User: The target is a bacterial GA module-containing protein, and the binder is an 82-residue minibinder.

Target sequence: EITAAINKVTQAKNDLNGNTNLATAKQNVQHAIDQLPNLNQAQRDEYRKQITNATIVPNVNAIQQASPTLNDALPQFKQGIAN

Starting binder: SITAKAKLEKKDGKRYATATLTLEDGTTEERTIELKDPSKFDALKNDPDAAEVFVQMFLRSVFPDEIPDPSSVDISVEMPQN

The two are predicted to dock like this:
């Protein structure tokens, strides 16, 4: 039936858009984290792991919201580097 | 067993994150940092998932020897009242 065909096309389109949005969000957040100057490699690796494991866009956005705040705070307990 | 807590709070117009680690013998260690960007603080306050991500990384960053594996520590987060 035409209605069933329309539903199938709509569902396939939504699935593609959802996967594209998630993949794009992961790339954007990974790029943003790569730009943060104060993270050490272990912190970068943990965020990368969290990004890889995320299954929905809000979880990826949570990582993006959290990482700049950690980056800004790190100099306070690293005591800064003289140079 | 070791427990870790983090609190996000406002005091006297400033914004802080405080990490408290309680060791097995009951000894506590505390680290406090100022979160100087109001918009970043508000983003954590308004998104519990983001706050959880931040707190886990914050605790591991300030207590790296004591929390090498987040699955081995009970972690809790306290959000600001406002």
């Amino acid at each position: 039936e035409i209605t069933a065909a329309i539903n199938k096309v709509t569902q396939a389109k939504n699935d593609l858009n959802g996967n594209t949005n998630l993949a794009t969000a992961k790339q954007n957040v990974q790029h943003a984290i790569d730009q943060l100057p104060n993270l050490n490699q272990a912190q970068r690796d943990e965020y990368r792991k969290q990004i890889t494991n995320a299954t929905i866009v809000p979880n990826v956005n949570a990582i993006q919201q959290a990482s700049p705040t950690l980056n800004d705070a790190l100099p306070q307990f690293k005591q800064g580097i003289a140079n | 067993s070791i427990t870790a807590k983090a609190k996000l709070e406002k005091k006297d117009g400033k914004r802080y994150a405080t990490a408290t680690l309680t060791l097995e013998d009951g000894t506590t260690e505390e680290r406090t940092i100022e979160l100087k960007d109001p918009s970043k603080f508000d983003a954590l306050k308004n998104d519990p998932d983001a706050a959880e991500v931040f707190v886990q990384m914050f605790l591991r960053s300030v207590f790296p020897d004591e929390i090498p594996d987040p699955s081995s520590v009970d972690i809790s987060v306290e959000m600001p009242q406002n």

Reply: However plausible they look, the structures and binding effects that follow are all computed, not measured.

User: What does F54→W do, in the binder's second helix?

Reply: Predicted affinity is far lower. In the starting design, our baseline, F54 rests against target A66, T69 and L70. With tryptophan, no reliable complex emerges, possibly because the double ring is too bulky there.

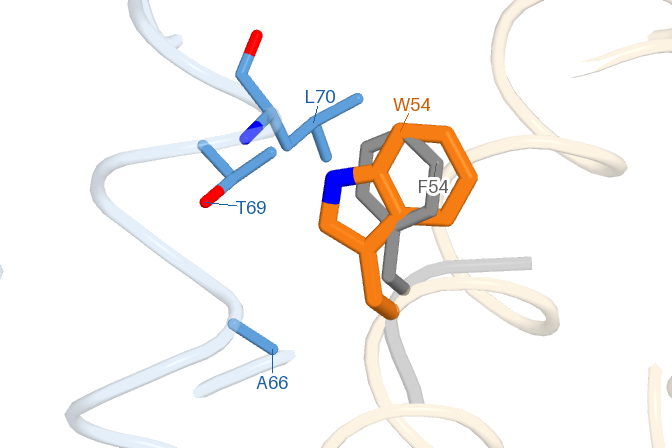
F54→W beside target A66, T69 and L70, with the old side chain gray, the new one orange and target residues blue. Here and below, any dashes link polar atoms that lie close in one sampled model; the text goes by what most predictions agree on, which may be fewer bonds.

User: And a small side chain, F54→S?

Reply: The calculation strongly disfavors it, and the binder's placement becomes uncertain. Serine is short and polar, so it probably leaves bare the nonpolar surface that phenylalanine covers.

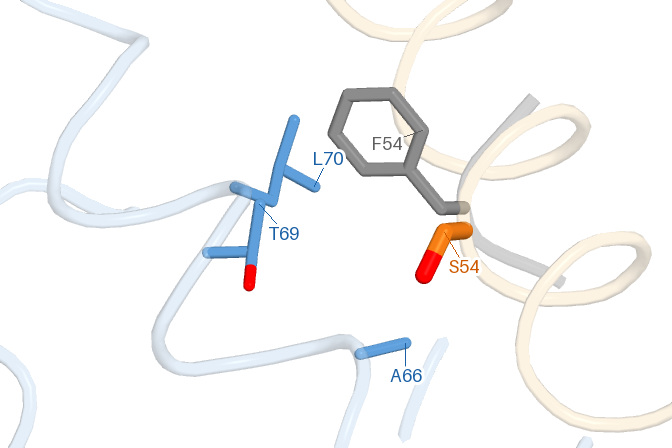
F54→S with target A66, T69 and L70.

User: How about A50→I + M57→V + S61→L, all in that helix?

Reply: This candidate is expected to be a much weaker binder. In the baseline, A50 touches target A62, M57 lies across target Q43, E46, Y47 and L70, and S61 hydrogen-bonds to Q43. Leucine cannot make that side-chain bond, and isoleucine and valine branch close to the backbone, which may crowd the helix. With no dependable model of the complex, the blame cannot be divided.

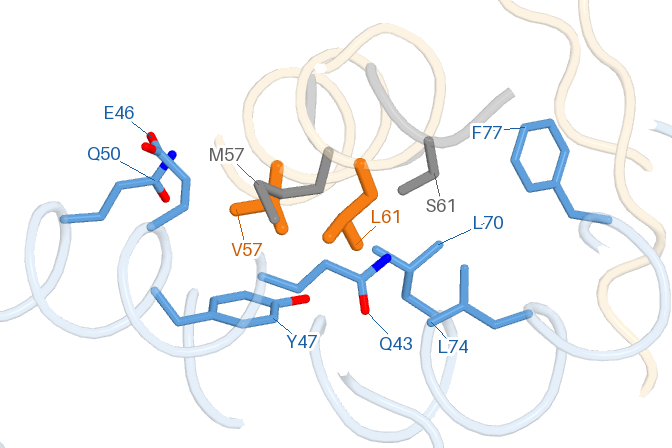
M57→V and S61→L amid target Q43, E46, Y47, Q50, L70, L74 and F77.

User: What about F54→Y?

Reply: The predicted effect is strongly negative, again without a trustworthy binding geometry. Tyrosine adds only a hydroxyl, which may lack room or a polar partner near target A66, T69 and L70. Taken together, these substitutions suggest a site selective for both size and nonpolar character.

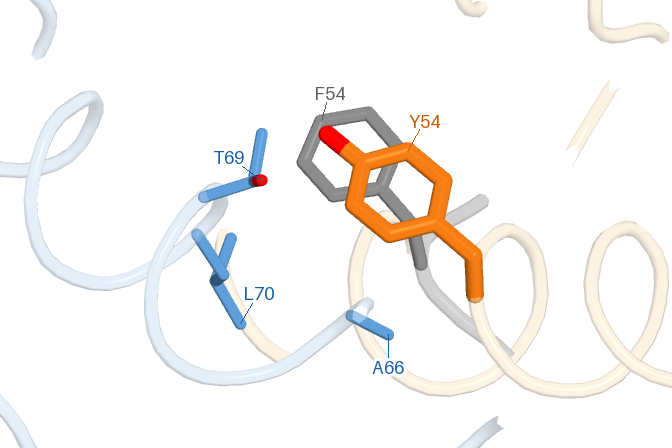
F54→Y next to target A66, T69 and L70.

User: What happens with I33→Y + R60→N + V62→F?

Reply: Predicted affinity drops sharply. Baseline I33, on the third strand, meets target A73 and Q76. In the second helix, R60 forms a salt bridge with target E46, and V62 touches target F77. The candidate cannot be placed with confidence. Two added rings could overfill this end of the interface, but no mutation is tested alone.

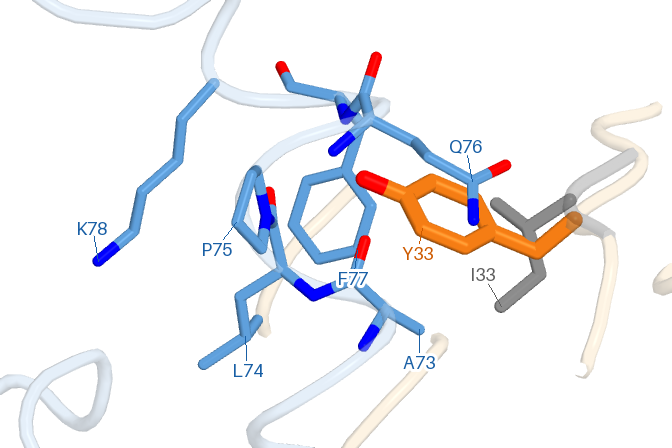
I33→Y, laid onto the earlier design's pose, with target A73, L74, P75, Q76, F77 and K78.

User: And K36→P + D49→E + R60→L?

Reply: The calculation favors this candidate, and it becomes the baseline. Binder D49, in the second helix, only grazes target N59 and A62, whereas the longer glutamate hydrogen-bonds to N59 and leans on A62. L60 gives up the salt bridge to target E46, but lies against Q43 and makes a backbone hydrogen bond to N40. In the loop, P36 brushes target Q76, where lysine had no steady contact.

Elsewhere, binder Q56 and M57 gain hydrogen bonds to target Q50 and Q43, while binder I33, E34 and L35 lose some contacts. The second helix may be better seated, though no single mutation can take the credit.

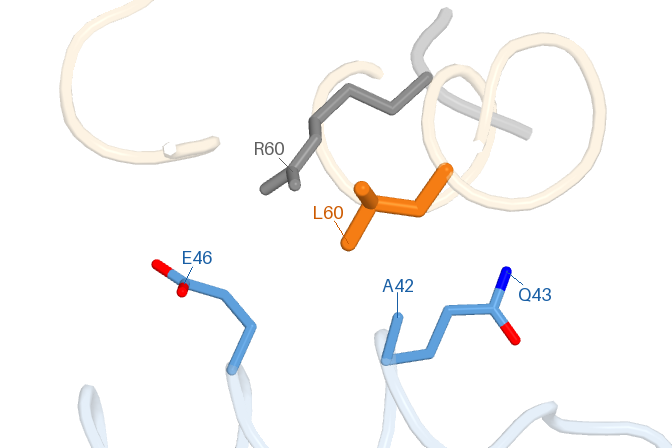
R60→L near target A42, Q43 and E46.

User: What does M57→A do to that baseline?

Reply: Predicted affinity is essentially unchanged, and M57 stays. Alanine loses the side-chain contacts with target Q43 and E46, but still touches Y47 and keeps the backbone hydrogen bond to Q43. Binder V53 and F54 pick up contacts, which may compensate. Despite its broad reach, the methionine side chain seems dispensable.

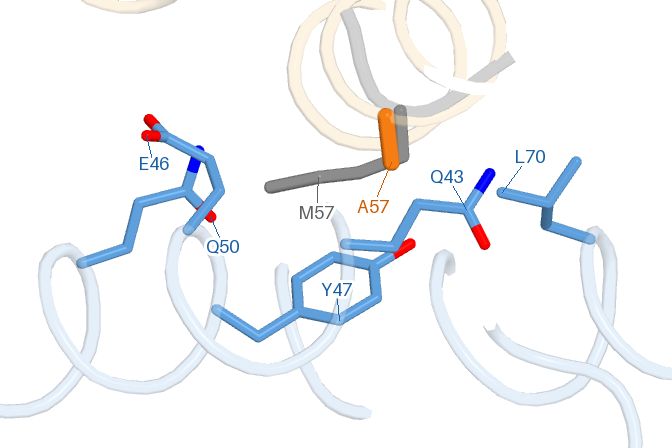
M57→A with target Q43, E46, Y47, Q50 and L70.

User: How does I33→T + P36→E + F54→L fare?

Reply: It is expected to be a far weaker binder, and no convincing complex forms. Threonine puts a hydroxyl where I33 meets nonpolar target A73, L74 and F77, glutamate adds charge to the loop near target Q76, and leucine removes the ring from target T69 and L70. The result fits the sensitivity of position 54, but any of the three could contribute.

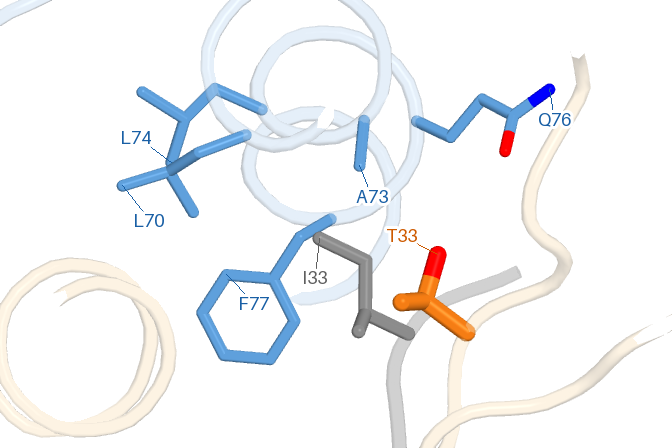
I33→T beside target L70, A73, L74, Q76 and F77.

User: What about K40→R + A50→V + S71→E?

Reply: The predicted effect is negative. In the first helix, arginine keeps lysine's contacts with target P68 and T69 and its salt bridge to D72. V50 extends from target A62 to Q65 and A66. The loop residue S71, however, trades a hydrogen bond with target K49 for a negative charge near target E46, and binder L60 loses its bond to N40. Repulsion is a plausible cause, though it is not isolated.

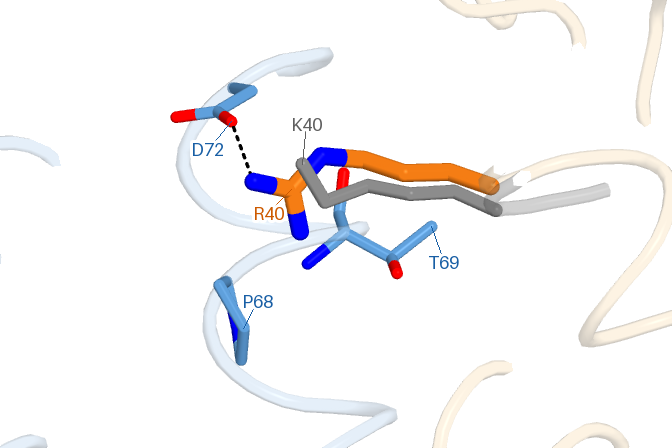
K40→R with target P68, T69 and D72.

User: And F58→E, in the second helix?

Reply: The calculation heavily disfavors it. F58 sits against target L70 and F77, and with glutamate the binder finds no well-defined position. Burying a charge against those hydrophobic side chains would probably be costly.

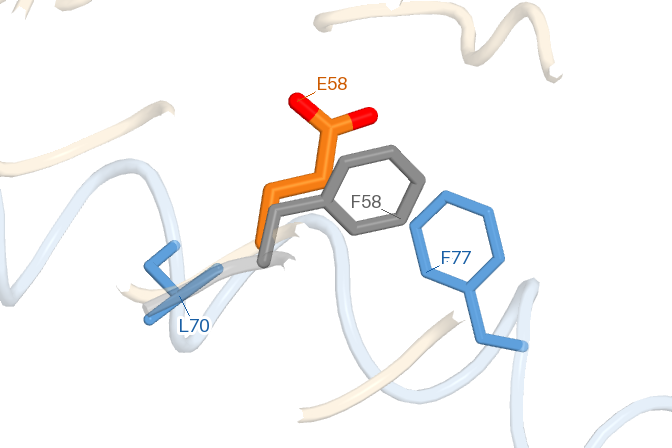
F58→E facing target L70 and F77.

User: What does V53→H do in the same helix?

Reply: Predicted affinity is much lower. Valine touches target A66, while histidine shifts to Q50, A62 and I63 and hydrogen-bonds to Q50. Binder L60 also loses its bond to target N40. A polar ring may suit this largely nonpolar spot poorly, even with a new hydrogen bond.

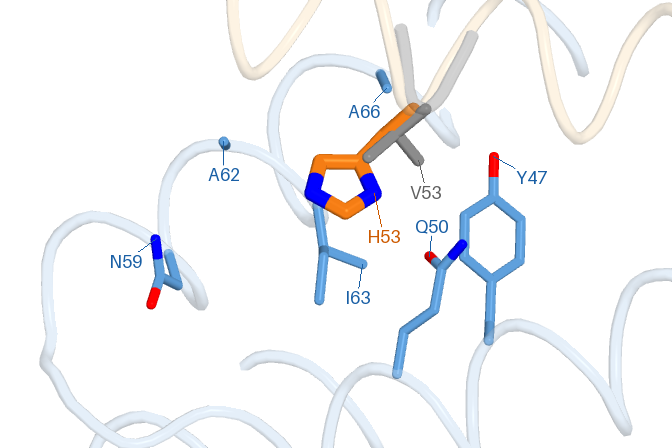
V53→H among target Y47, Q50, N59, A62, I63 and A66.

User: How about L44→A, in the first helix?

Reply: The predicted effect is large and negative, and the bound arrangement becomes unreliable. L44 touches only target T69, so its contacts hardly explain the size of the loss. It might also brace the binder's own helices.

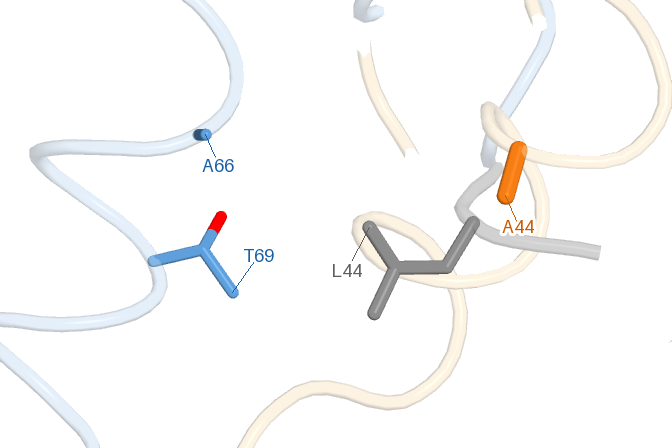
L44→A near target A66 and T69.

User: And V53→I?

Reply: This is expected to be a stronger binder, and it is the new baseline. Isoleucine keeps valine's contact with target A66 and also reaches A62 and I63. The extra carbon probably fills nonpolar space without histidine's polarity. The gain comes even though binder K40 loses its salt bridge to target D72, and I33 its contact with target L74.

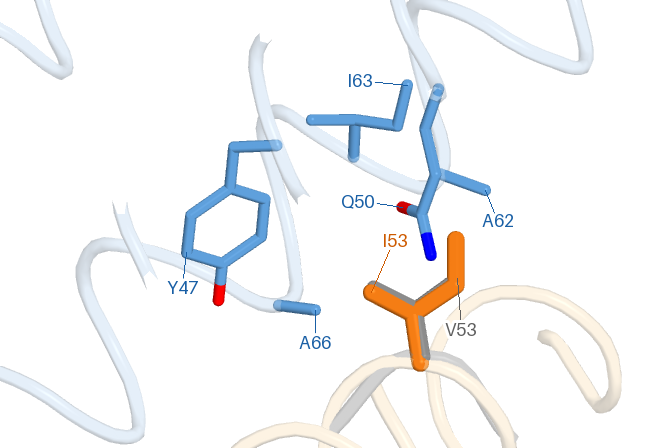
V53→I with target Y47, Q50, A62, I63 and A66.

User: What happens with I33→V + I53→A + L60→Q?

Reply: Predicted affinity falls a long way. V33 keeps target F77 but loses A73. A53 retains target I63 and gains a backbone hydrogen bond to Y47, but lets go of A62 and A66. Q60 only skims target N40 and Q43, and binder E49 loses its hold on N59 and A62. Reduced nonpolar contact at several sites is a likely explanation, with each share unknown.

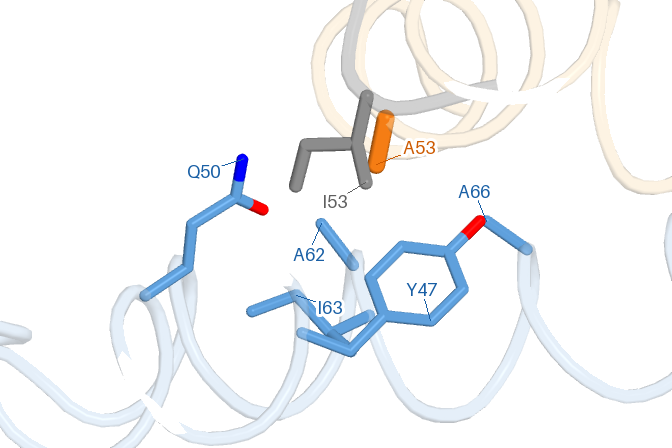
I53→A amid target Y47, Q50, A62, I63 and A66.

User: What about F58→M?

Reply: It is disfavored by the calculation. Methionine hardly reaches target L70 and misses F77, both of which phenylalanine contacts. The complex is still modelled, unlike with glutamate, so nonpolar character seems to help, but the ring appears to fit better.

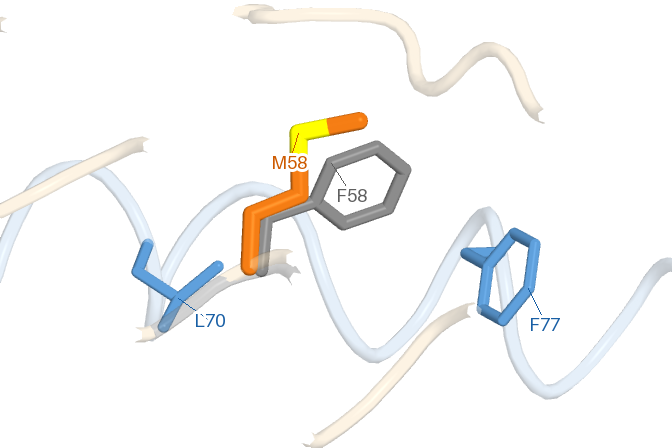
F58→M beside target L70 and F77.

User: Does reversing a charge with E49→R matter?

Reply: The predicted effect is about neutral, so E49 remains. Arginine also hydrogen-bonds to target N59 and lies against A62. A long side chain with a polar tip may matter more here than the sign of its charge.

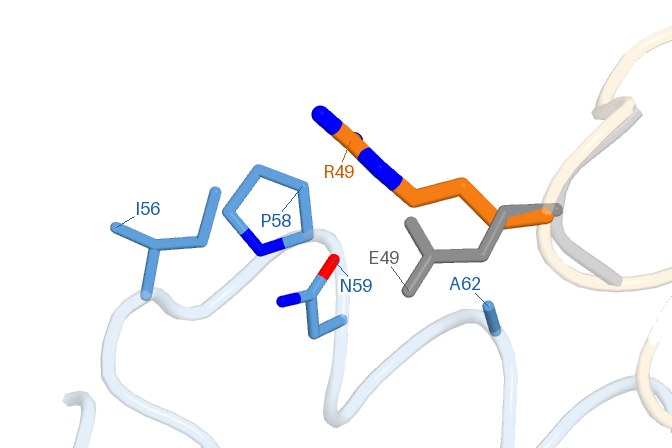
E49→R with target I56, P58, N59 and A62.

User: And K40→E?

Reply: Predicted affinity is higher, and the mutation is carried forward. Baseline K40 touches only target T69, having already lost its salt bridge. Glutamate keeps T69 and also contacts target D72, although their like charges should repel. Binder A43 and A50 both gain contact with target Q65, so a small shift in seating might help, but the contacts do not clearly explain the gain.

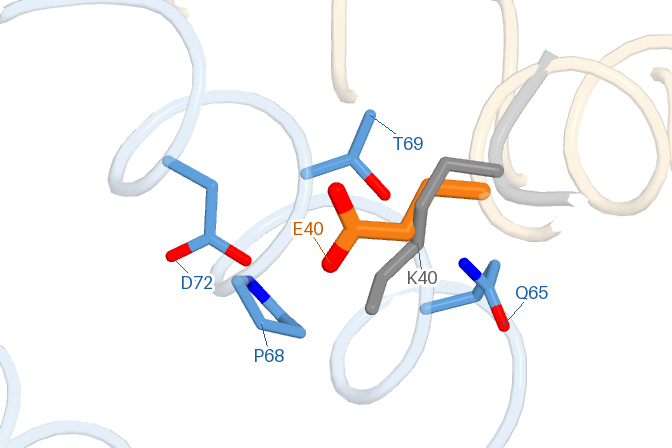
K40→E near target Q65, P68, T69 and D72.

User: Which design comes out best overall?

Reply: That one, which carries K36→P + K40→E + D49→E + V53→I + R60→L. It is expected to be a much stronger binder than the start, and its interface is modelled with confidence.

Final binder: SITAKAKLEKKDGKRYATATLTLEDGTTEERTIELPDPSEFDALKNDPEAAEIFVQMFLLSVFPDEIPDPSSVDISVEMPQN

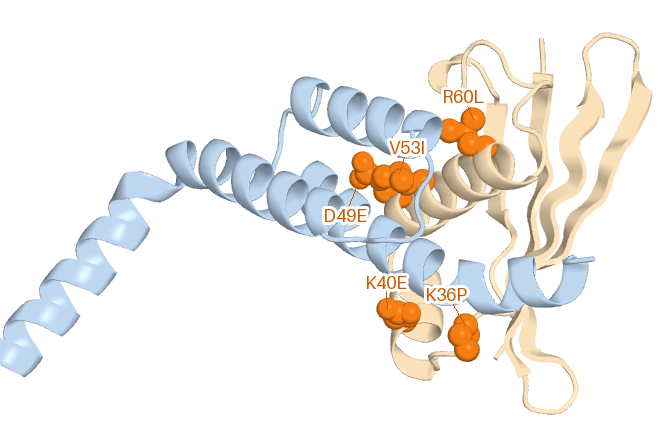
The whole final complex, with the target pale blue, the binder pale orange and side chains that differ from the start as orange spheres.

User: So what does this target want from a binder?

Reply: The predictions favor a closely fitted nonpolar face on the binder's second helix: isoleucine at 53 against target A62, I63 and A66, phenylalanine at 54 against T69 and L70, and phenylalanine at 58 against L70 and F77. They also favor keeping L44 beside target T69. Binder I33 and L60 belong to the best design, but were changed only in combinations, so the case for them is less firm.

Around that core, binder position 49 accepts glutamate or arginine to bond with target N59, position 57 tolerates alanine, and position 40 does better with glutamate than lysine. Neither starting salt bridge, to target E46 or D72, appears essential.

The calculations argue against tryptophan, tyrosine or serine at binder position 54, glutamate or methionine at 58, histidine at 53 and alanine at 44. More tentatively, they disfavor adding negative charge near target E46.